# Reading a minibinder interface on SdhE

The target is the FAD assembly factor SdhE from Legionellales: MNQLARRAKIKWQCRRGMLELDLILDAFLKTHFENLSDKELASLETLLSYPDPVIYHWLLGHEDTLDSTEIRDIVNLISSSHQP

The starting design is a minibinder of 93 residues: SIVEKRKKKYKKIIDKIDKLLEENKDKSELFRFILRVLRETLEDFYELADADEYVKEMTDFIEKDYKDNFIKGLSDDGKKIILDLFKELLYYQ

Predicted structure:
Amino acid sequence: MNQLARRAKIKWQCRRGMLELDLILDAFLKTHFENLSDKELASLETLLSYPDPVIYHWLLGHEDTLDSTEIRDIVNLISSSHQP
Amino acid sequence: SIVEKRKKKYKKIIDKIDKLLEENKDKSELFRFILRVLRETLEDFYELADADEYVKEMTDFIEKDYKDNFIKGLSDDGKKIILDLFKELLYYQ
């Protein structure tokens, strides 16, 4: 598996077609992406497999139903990159 | 020579994107954002033009996905512009 291609595909998938999500994920990519571990990348890939309304709900602070600490951790990291 | 042809194509598309960004300073924030993402993608292709596995994997991936998610939310005119850039990237003219 080519890690450069994997990382590029993840960046591509952060483009959702919903401007608010696109801006949040772009800020995250610029601040944290290069330093993500393989485990964090896998969590991000899993998060990005969900529909936009679900991701939007979690990233904007309505994440009261997360089952996995891995997804919760990456959601928290992405949310911390959001502008104050 | 294949690498040189790839770089020439990617550079040409980057130049078109730069012209579009200049010409559309007052246009939709979303349209300009998509142009910047595509430009970054093309710069990666340019820098990795000799990495056949990267080029193949990313080309195949983009071809599968570019119509649905990447252009969602754009006006019909914006979609046409972005789709034409994708066709140029994915298919040799």
């Amino acid at each position: 598996m080519n890690q450069l291609a994997r990382r590029a595909k993840i960046k591509w998938q952060c483009r959702r077609g919903m401007l608010e999500l696109d801006l949040i994920l772009d800020a995250f990519l610029k601040t944290h992406f290069e330093n993500l571990s393989d485990k964090e990348l896998a969590s991000l890939e899993t998060l990005l497999s969900y529909p936009d309304p679900v991701i939007y709900h979690w990233l904007l602070g309505h994440e009261d139903t997360l089952d996995s600490t891995e997804i919760r951790d990456i959601v928290n990291l992405i949310s911390s990159s959001h502008q104050p | 020579s294949i690498v040189e042809k790839r770089k020439k194509k990617y550079k040409k598309i980057i130049d078109k994107i730069d012209k579009l960004l200049e010409e559309n300073k007052d246009k939709s924030e979303l349209f300009r954002f998509i142009l910047r993402v595509l430009r970054e993608t093309l710069e990666d292709f340019y820098e990795l033009a000799d990495a056949d596995e990267y080029v193949k994997e990313m080309t195949d991936f983009i071809e599968k996905d570019y119509k649905d998610n990447f252009i969602k939310g754009l006006s019909d005119d914006g979609k046409k512009i972005i789709l034409d850039l994708f066709k140029e990237l994915l298919y040799y003219q």

The site runs along the target's helical residues L4, A5, A8, K9, K11, W12 and Q13, through a loop bearing R15, R16 and G17, and on to L19, D22, L23 and D26, with N2 and D52 also taking part. The binder meets it mainly with helices 2 and 3 and the loop after them.

Every structure here is computed, and every verdict on binding is a prediction drawn from a modelled interface rather than a measurement. Each design is compared with the baseline, the best design so far, beginning with the starting sequence.

## Helix 3 and the neighbouring loop

Does L30M/E53L/E57I/I62A favour or disfavour binding? It is predicted to disfavour it strongly. In the baseline, binder L30 rests on target L19, E57 on target A5 and K9, and I62 on target W12, while E53 has no stable partner. The variant cannot be placed reliably, so its contacts are unknown. Alanine at 62 may leave the broad tryptophan ring poorly covered.

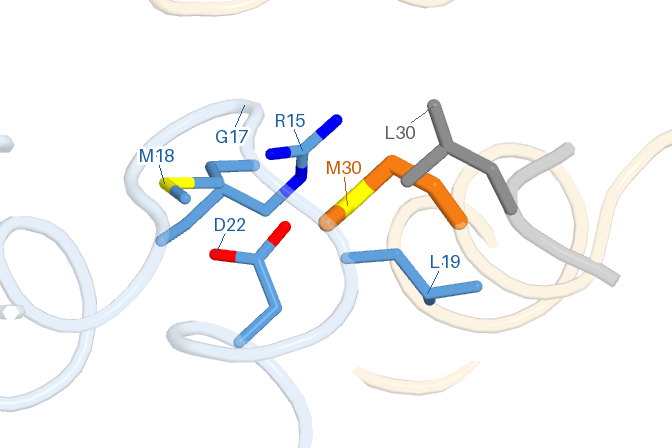
L30M is overlaid on the earlier pose near target L19, with the old side chain gray, the new one orange and target residues blue. Dashes in these pictures mark polar contacts in a single prediction; the text counts only contacts that most of the models share.

Would E57K/K72E/F86I disrupt binding? Yes, severely in the prediction, which finds no dependable pose. Baseline K72 hydrogen-bonds to the backbone of target R16, touches G17 and forms a salt bridge with D52. The charge reversals could set acid against target D52 and lysine against target K9, while F86I removes a ring that lies on target W12.

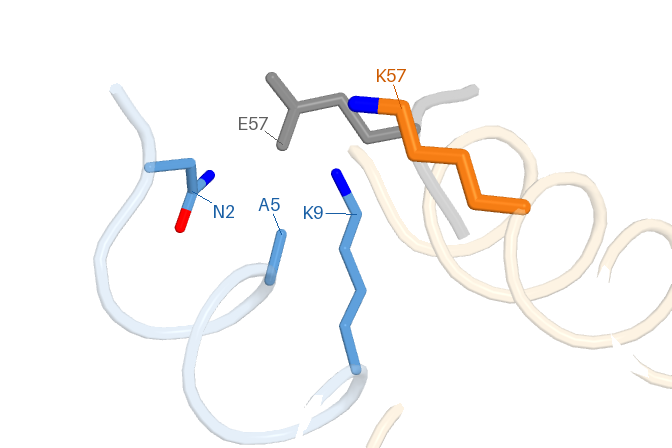
E57K is overlaid on the earlier pose beside target N2, A5 and K9.

Would F70H/K72M be a step backward? Yes, a long one, with much weaker predicted binding and an uncertain placement. Binder F70 lies against target W12 and R15, and its backbone hydrogen-bonds to R15. Histidine offers a smaller, more polar ring, and methionine cannot pair with target D52, so either could loosen the loop's hold.

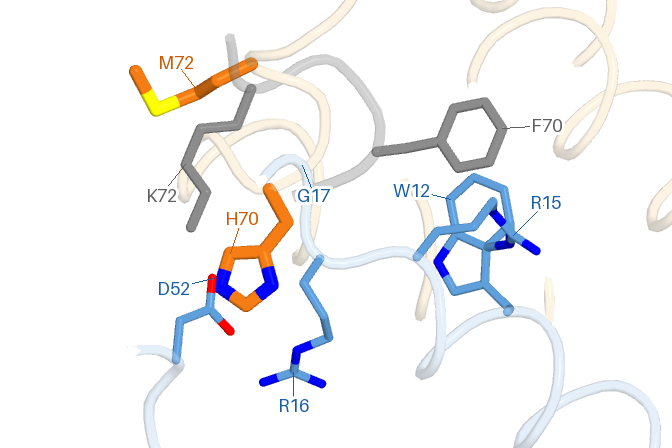
F70H and K72M are shown with target W12, R15, R16, G17 and D52.

Is E29D/L48S/F61L/F70H a stronger binder than the baseline? No, it is predicted to be far weaker and has no reliable pose. Binder E29 normally touches target L19, L48 covers L4, and F61 spans K9, W12 and Q13. Every replacement is smaller, which may leave too little surface meeting the target.

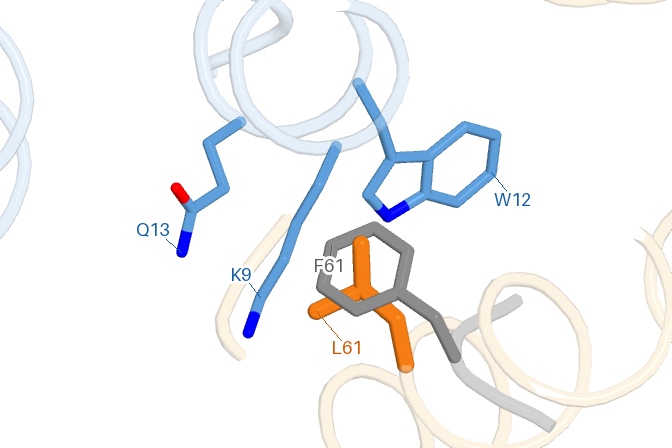
F61L is shown beside target K9, W12 and Q13.

How is binding affected by L48G/M58E/F61Q/N69D? Very negatively, according to the model, which cannot settle on a placement. Baseline M58 fits against target A5, A8 and K9, and N69 only grazes the target's R15–G17 loop. Alanines offer a charged group no partner, so glutamate at 58 seems ill suited. The design also gives up nonpolar cover at 48 and 61.

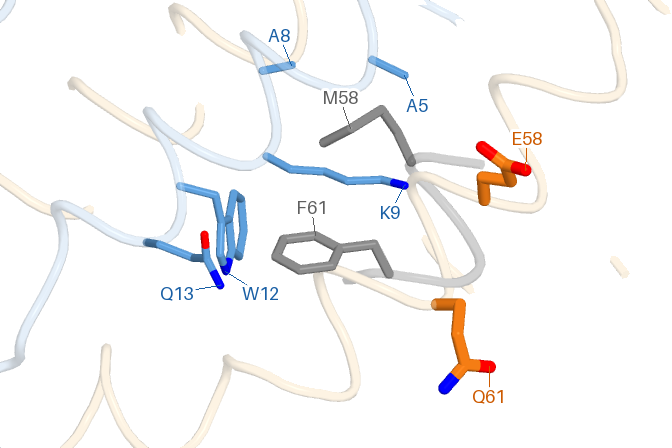
M58E and F61Q are overlaid on the earlier pose near target A5, A8, K9, W12 and Q13.

## Helix 2 and the margins of the site

Is E29M/I34L a gain, a loss or neutral? A predicted loss. Binder residue 29 shifts from target L19 to L23, and leucine at 34 only brushes target R15, where isoleucine sat against it. Binder F70 also loses its packing on R15, and K72 its salt bridge to target D52. The looser fit around the arginine may explain the decline.

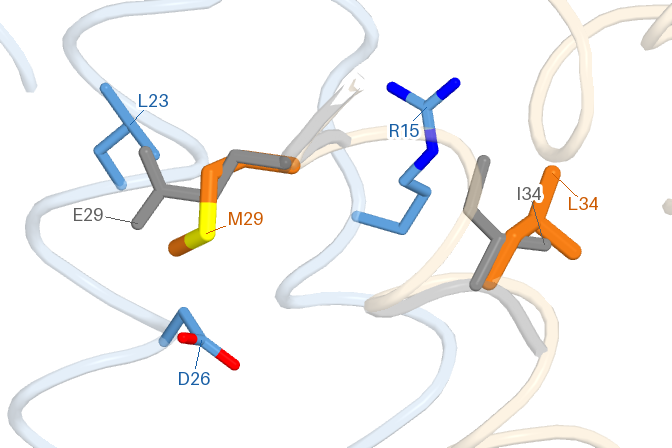
E29M and I34L appear near target R15, L23 and D26, with the old binder overlaid on the new pose.

Does E29R/L48T/E57Y favour binding? It strongly disfavours predicted binding, and no trustworthy pose emerges. The mutations alter the binder's contacts with target L19, L4 and the A5/K9 pair, respectively. Tyrosine removes an acid near target K9 and threonine offers L4 less nonpolar surface, though their effects cannot be separated.

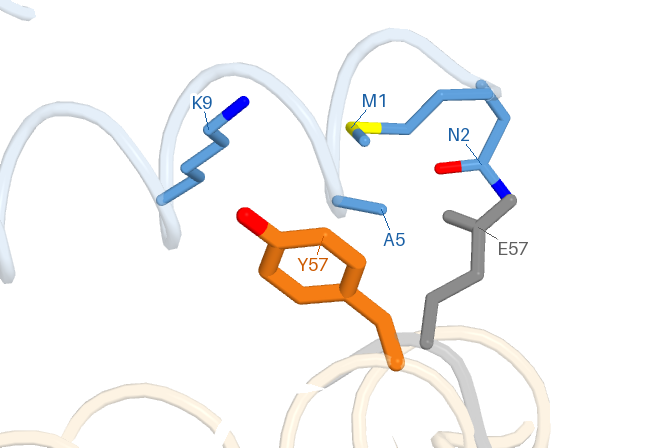
E57Y is shown with target M1, N2, A5 and K9.

Would E29R/T41E/L48Q/E53D disrupt binding? Yes, the predicted damage is large, and the binder's position becomes uncertain. Baseline T41 touches target W12, where a charged glutamate could be costly to bury. The contacts of binder 29 with target L19 and 48 with target L4 are also at stake, whereas E53 has no steady contact to lose.

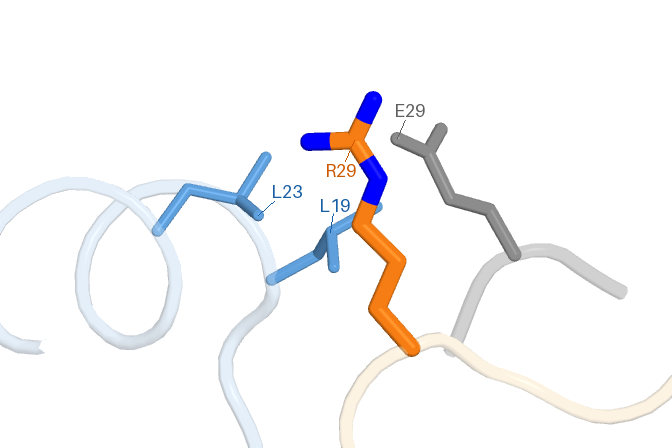
E29R is overlaid on the earlier pose beside target L19 and L23.

Would E57F/M58Q/K72H/F86Y set this binder back? Yes, modelled binding worsens sharply, without a credible pose. The design removes the acid near target K9, puts an amide against target A5 and A8, shortens the side chain reaching target D52, and adds a hydroxyl to a ring touching target W12. Any of these might contribute.

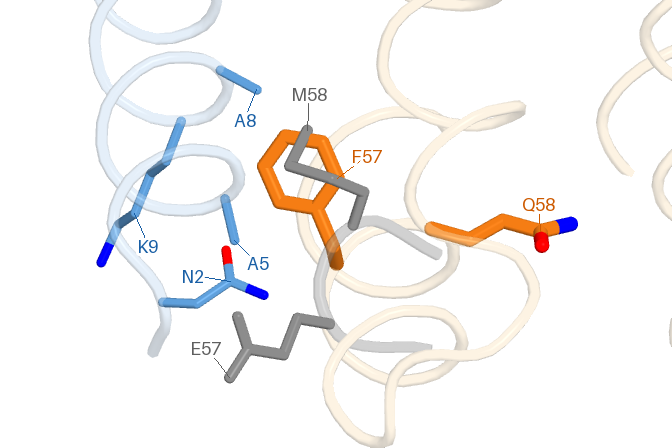
E57F and M58Q are shown with target N2, A5, A8 and K9.

Is F33H/E47K/L48H/D84N stronger than the baseline? Yes, far stronger in the prediction, and it becomes the baseline. Binder F33 lay on target R15, D22 and D26; histidine lies on D22, L23 and D26, where a polar ring may be comfortable. H48 keeps the contact with target L4, and binder E53 now reaches target M1.

Residues 47 and 84 have no steady target contact, although both mutations make the binder less negative. Meanwhile, binder K72 loses its hydrogen bond to target R16, and binder E40 comes near the like-charged target D26. These mixed changes do not readily explain so large a gain.

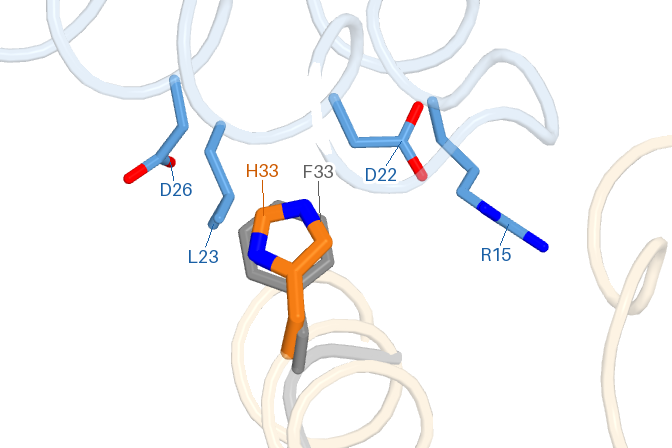
F33H is shown among target R15, D22, L23 and D26.

## The contacts with target L4, K9 and D22

How does D18N/H33F/H48L affect binding? Negatively, by prediction. Phenylalanine at 33 touches the same target D22, L23 and D26 as histidine, and binder 18 stays out of contact. The restored leucine at 48, however, no longer holds target L4, and binder E53 loses target M1. This hints that H48 helps seat that end of the interface.

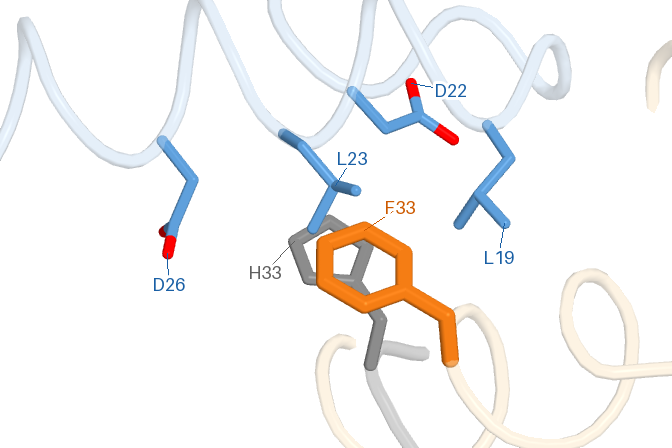
H33F is shown with target L19, D22, L23 and D26.

Does E57N/M58L/I62W/K72T count as a gain, a loss or neutral? A large predicted loss, with no reliable placement. In this baseline, binder E57 forms a salt bridge with target K9, which asparagine cannot make. Binder K72 touches target G17 and bonds through its backbone to R15. Branched leucine at 58 and bulky tryptophan at 62 might also fit poorly against target A8 and W12.

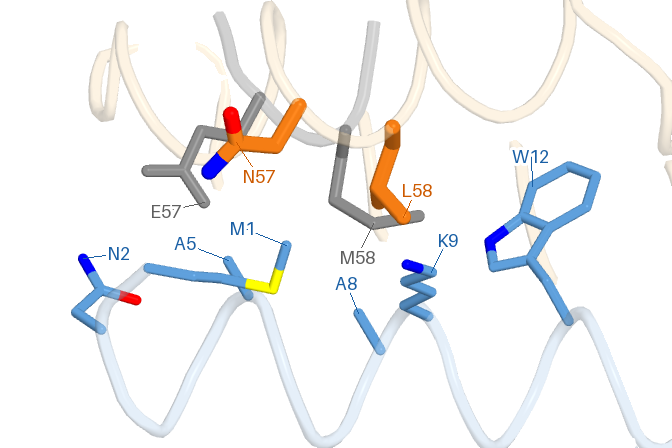
E57N and M58L are shown near target A5, A8, K9 and W12.

Does E29Y/Y54V favour or disfavour binding? The model disfavours it heavily and leaves the pose unresolved. Binder Y54 spreads across target L4, A5 and A8, a patch that valine is probably too short to cover. Tyrosine at 29 also adds bulk beside target L19, so the blame may be shared.

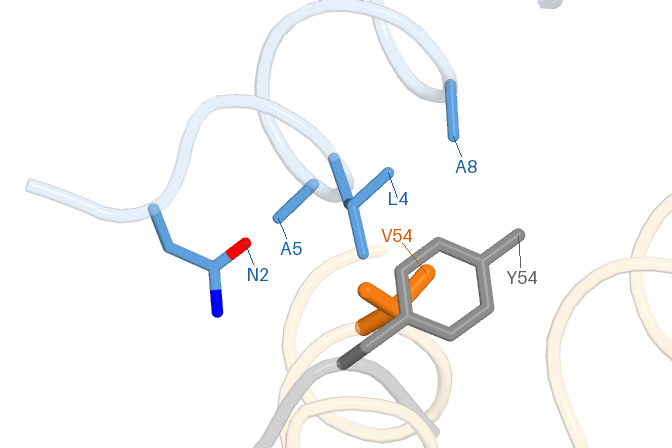
Y54V is shown beside target N2, L4, A5 and A8.

## Around target W12 and R15

Would H33F/I62M/Y92D disrupt binding? Yes, predicted binding weakens. Binder 33 keeps target D22, L23 and D26, binder 62 keeps target W12, and 92 makes no steady contact before or after. Elsewhere, binder L30 loses target L19, and E53 trades target M1 for N2. The contacts at the mutated positions do not explain the loss.

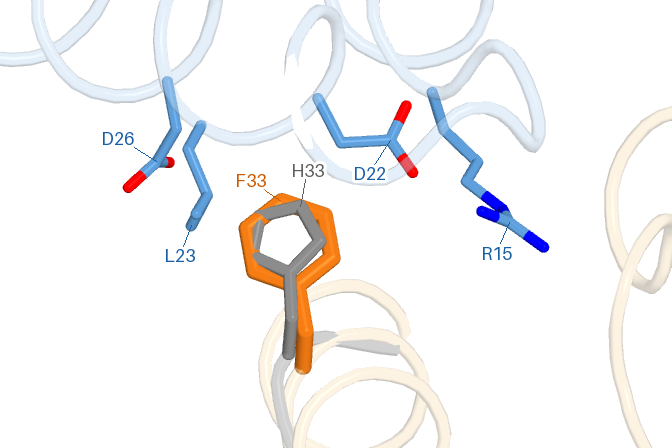
H33F is shown near target R15, D22, L23 and D26.

Would D44L/F61M/K72Q/G73L be a step backward? Yes, predicted binding falls steeply and the pose is uncertain. Leucine cannot keep binder D44's salt bridge to target K11, and methionine removes the ring lying across target K9, W12 and Q13. Replacing K72 and the flexible G73, which skims target R15, could also reshape the binder's loop.

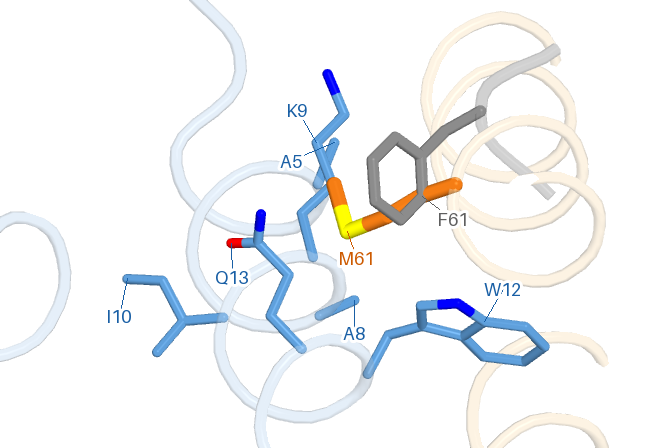
F61M is overlaid on the earlier pose near target K9, W12 and Q13.

Is H33F/I34T a stronger binder than the baseline? Yes, it is predicted to be stronger and becomes the new baseline. Threonine hydrogen-bonds to target R15, where isoleucine only packed, and F33 adds R15 to its contacts with target D22, L23 and D26. Binder V37 also reaches target R15, and M58 reaches target W12. Binder L30 moves from target L19 to G17, which binder K72 lets go.

An arginine offers both a nonpolar stem and a hydrogen-bonding tip, and this pair plausibly serves both. H33F also appeared in losing designs, which points toward T34 or the combination.

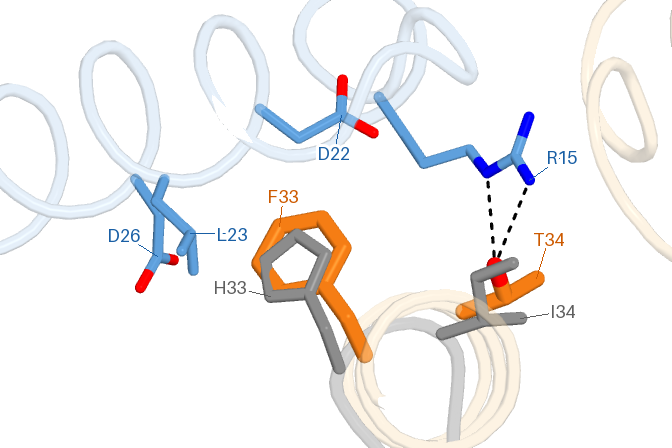
H33F and I34T are shown with target R15, D22, L23 and D26.

How is binding affected by E29P/E53N/F61L? It is expected to suffer. Proline still touches target L19, but binder 53 loses its faint contact with target M1 and N2. Leucine at 61 keeps target K9 and W12 without reaching Q13, and binder M58 slips off W12. The larger phenylalanine probably fills this surface better.

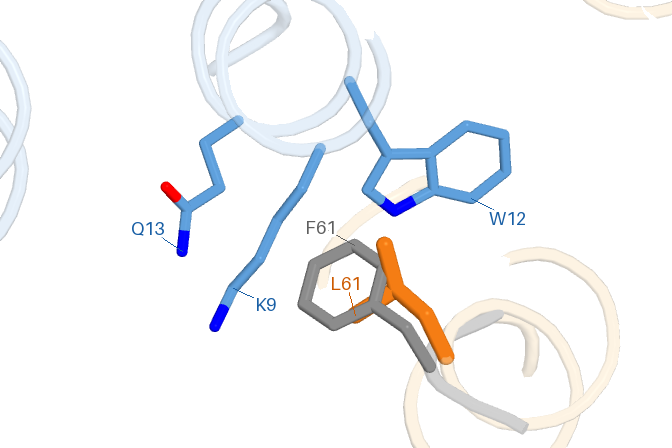
F61L is shown against target K9, W12 and Q13.

Is F33W/H48N a gain, a loss or neutral? A loss, as modelled. Tryptophan keeps target D22 and D26 but exchanges R15 and L23 for L19, while asparagine hardly reaches target L4. A new salt bridge from binder E40 to target K11 apparently does not compensate.

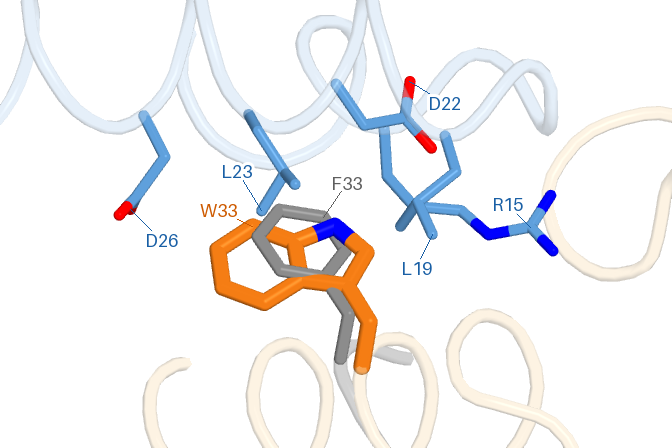
F33W is shown among target R15, L19, D22, L23 and D26.

Does F45L/I62M/L74V favour or disfavour binding? It favours predicted binding, and these mutations are kept. Methionine at 62 lies on target W12 as isoleucine did, binder 45 stays out of steady contact, and 74 still just grazes target R15. Binder E40 gains a salt bridge to target K11, perhaps through subtle repacking. Both I62M and that bridge also occurred in losing designs, so neither guarantees a gain.

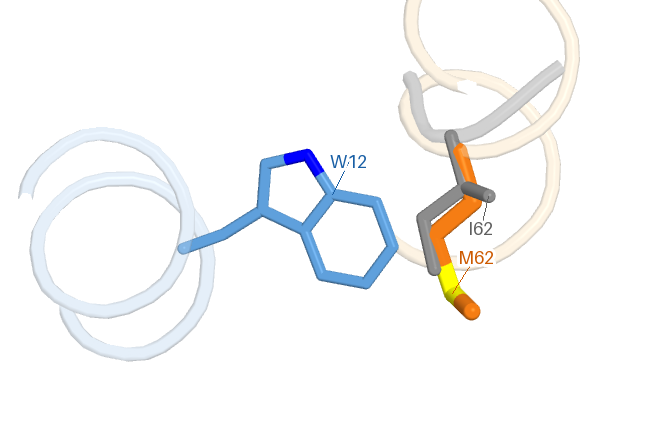
I62M is shown beside target W12.

## What SdhE wants from a binder

That last design is the best overall, with a confidently modelled interface and far better predicted binding than the start. It carries I34T/F45L/E47K/L48H/I62M/L74V/D84N, with position 33 back at phenylalanine: SIVEKRKKKYKKIIDKIDKLLEENKDKSELFRFTLRVLRETLEDLYKHADADEYVKEMTDFMEKDYKDNFIKGVSDDGKKIILNLFKELLYYQ

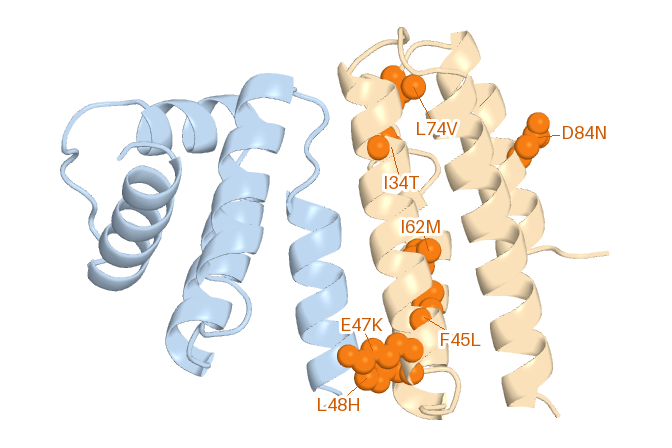
The whole final complex shows the target in pale blue, the binder in pale orange, and side chains that differ from the start as orange spheres.

No mutation is tested alone, so these preferences are inferred from combinations. The predictions favour a largely nonpolar enclosure for target W12, built from binder L38, T41, M58, F61, M62, F70 and F86, with a hydrogen bond from D65. Position 62 accommodates isoleucine or methionine. Along the same target helix, they favour Y54 over L4 and A5, flexible M58 over A8, and H48 against L4.

At target R15, the predictions favour packing combined with hydrogen bonds: binder F33 and V37 lie against it, T34 bonds to it, and the backbones of F70 and K72 add further bonds. Phenylalanine or histidine at 33 can cover target D22 and D26. Around the rim, the favoured design matches charges, with binder E40 and D44 facing target K11 and binder K72 facing target D52.

The predictions argue against shrinking the aromatic residues at binder 54, 61 and 70, placing polar groups at 58, or using tryptophan at 33 or 62. They also favour keeping E29 beside target L19, E57 near target K9, and K72 in the loop, since every design that replaces one of them is predicted to bind less well.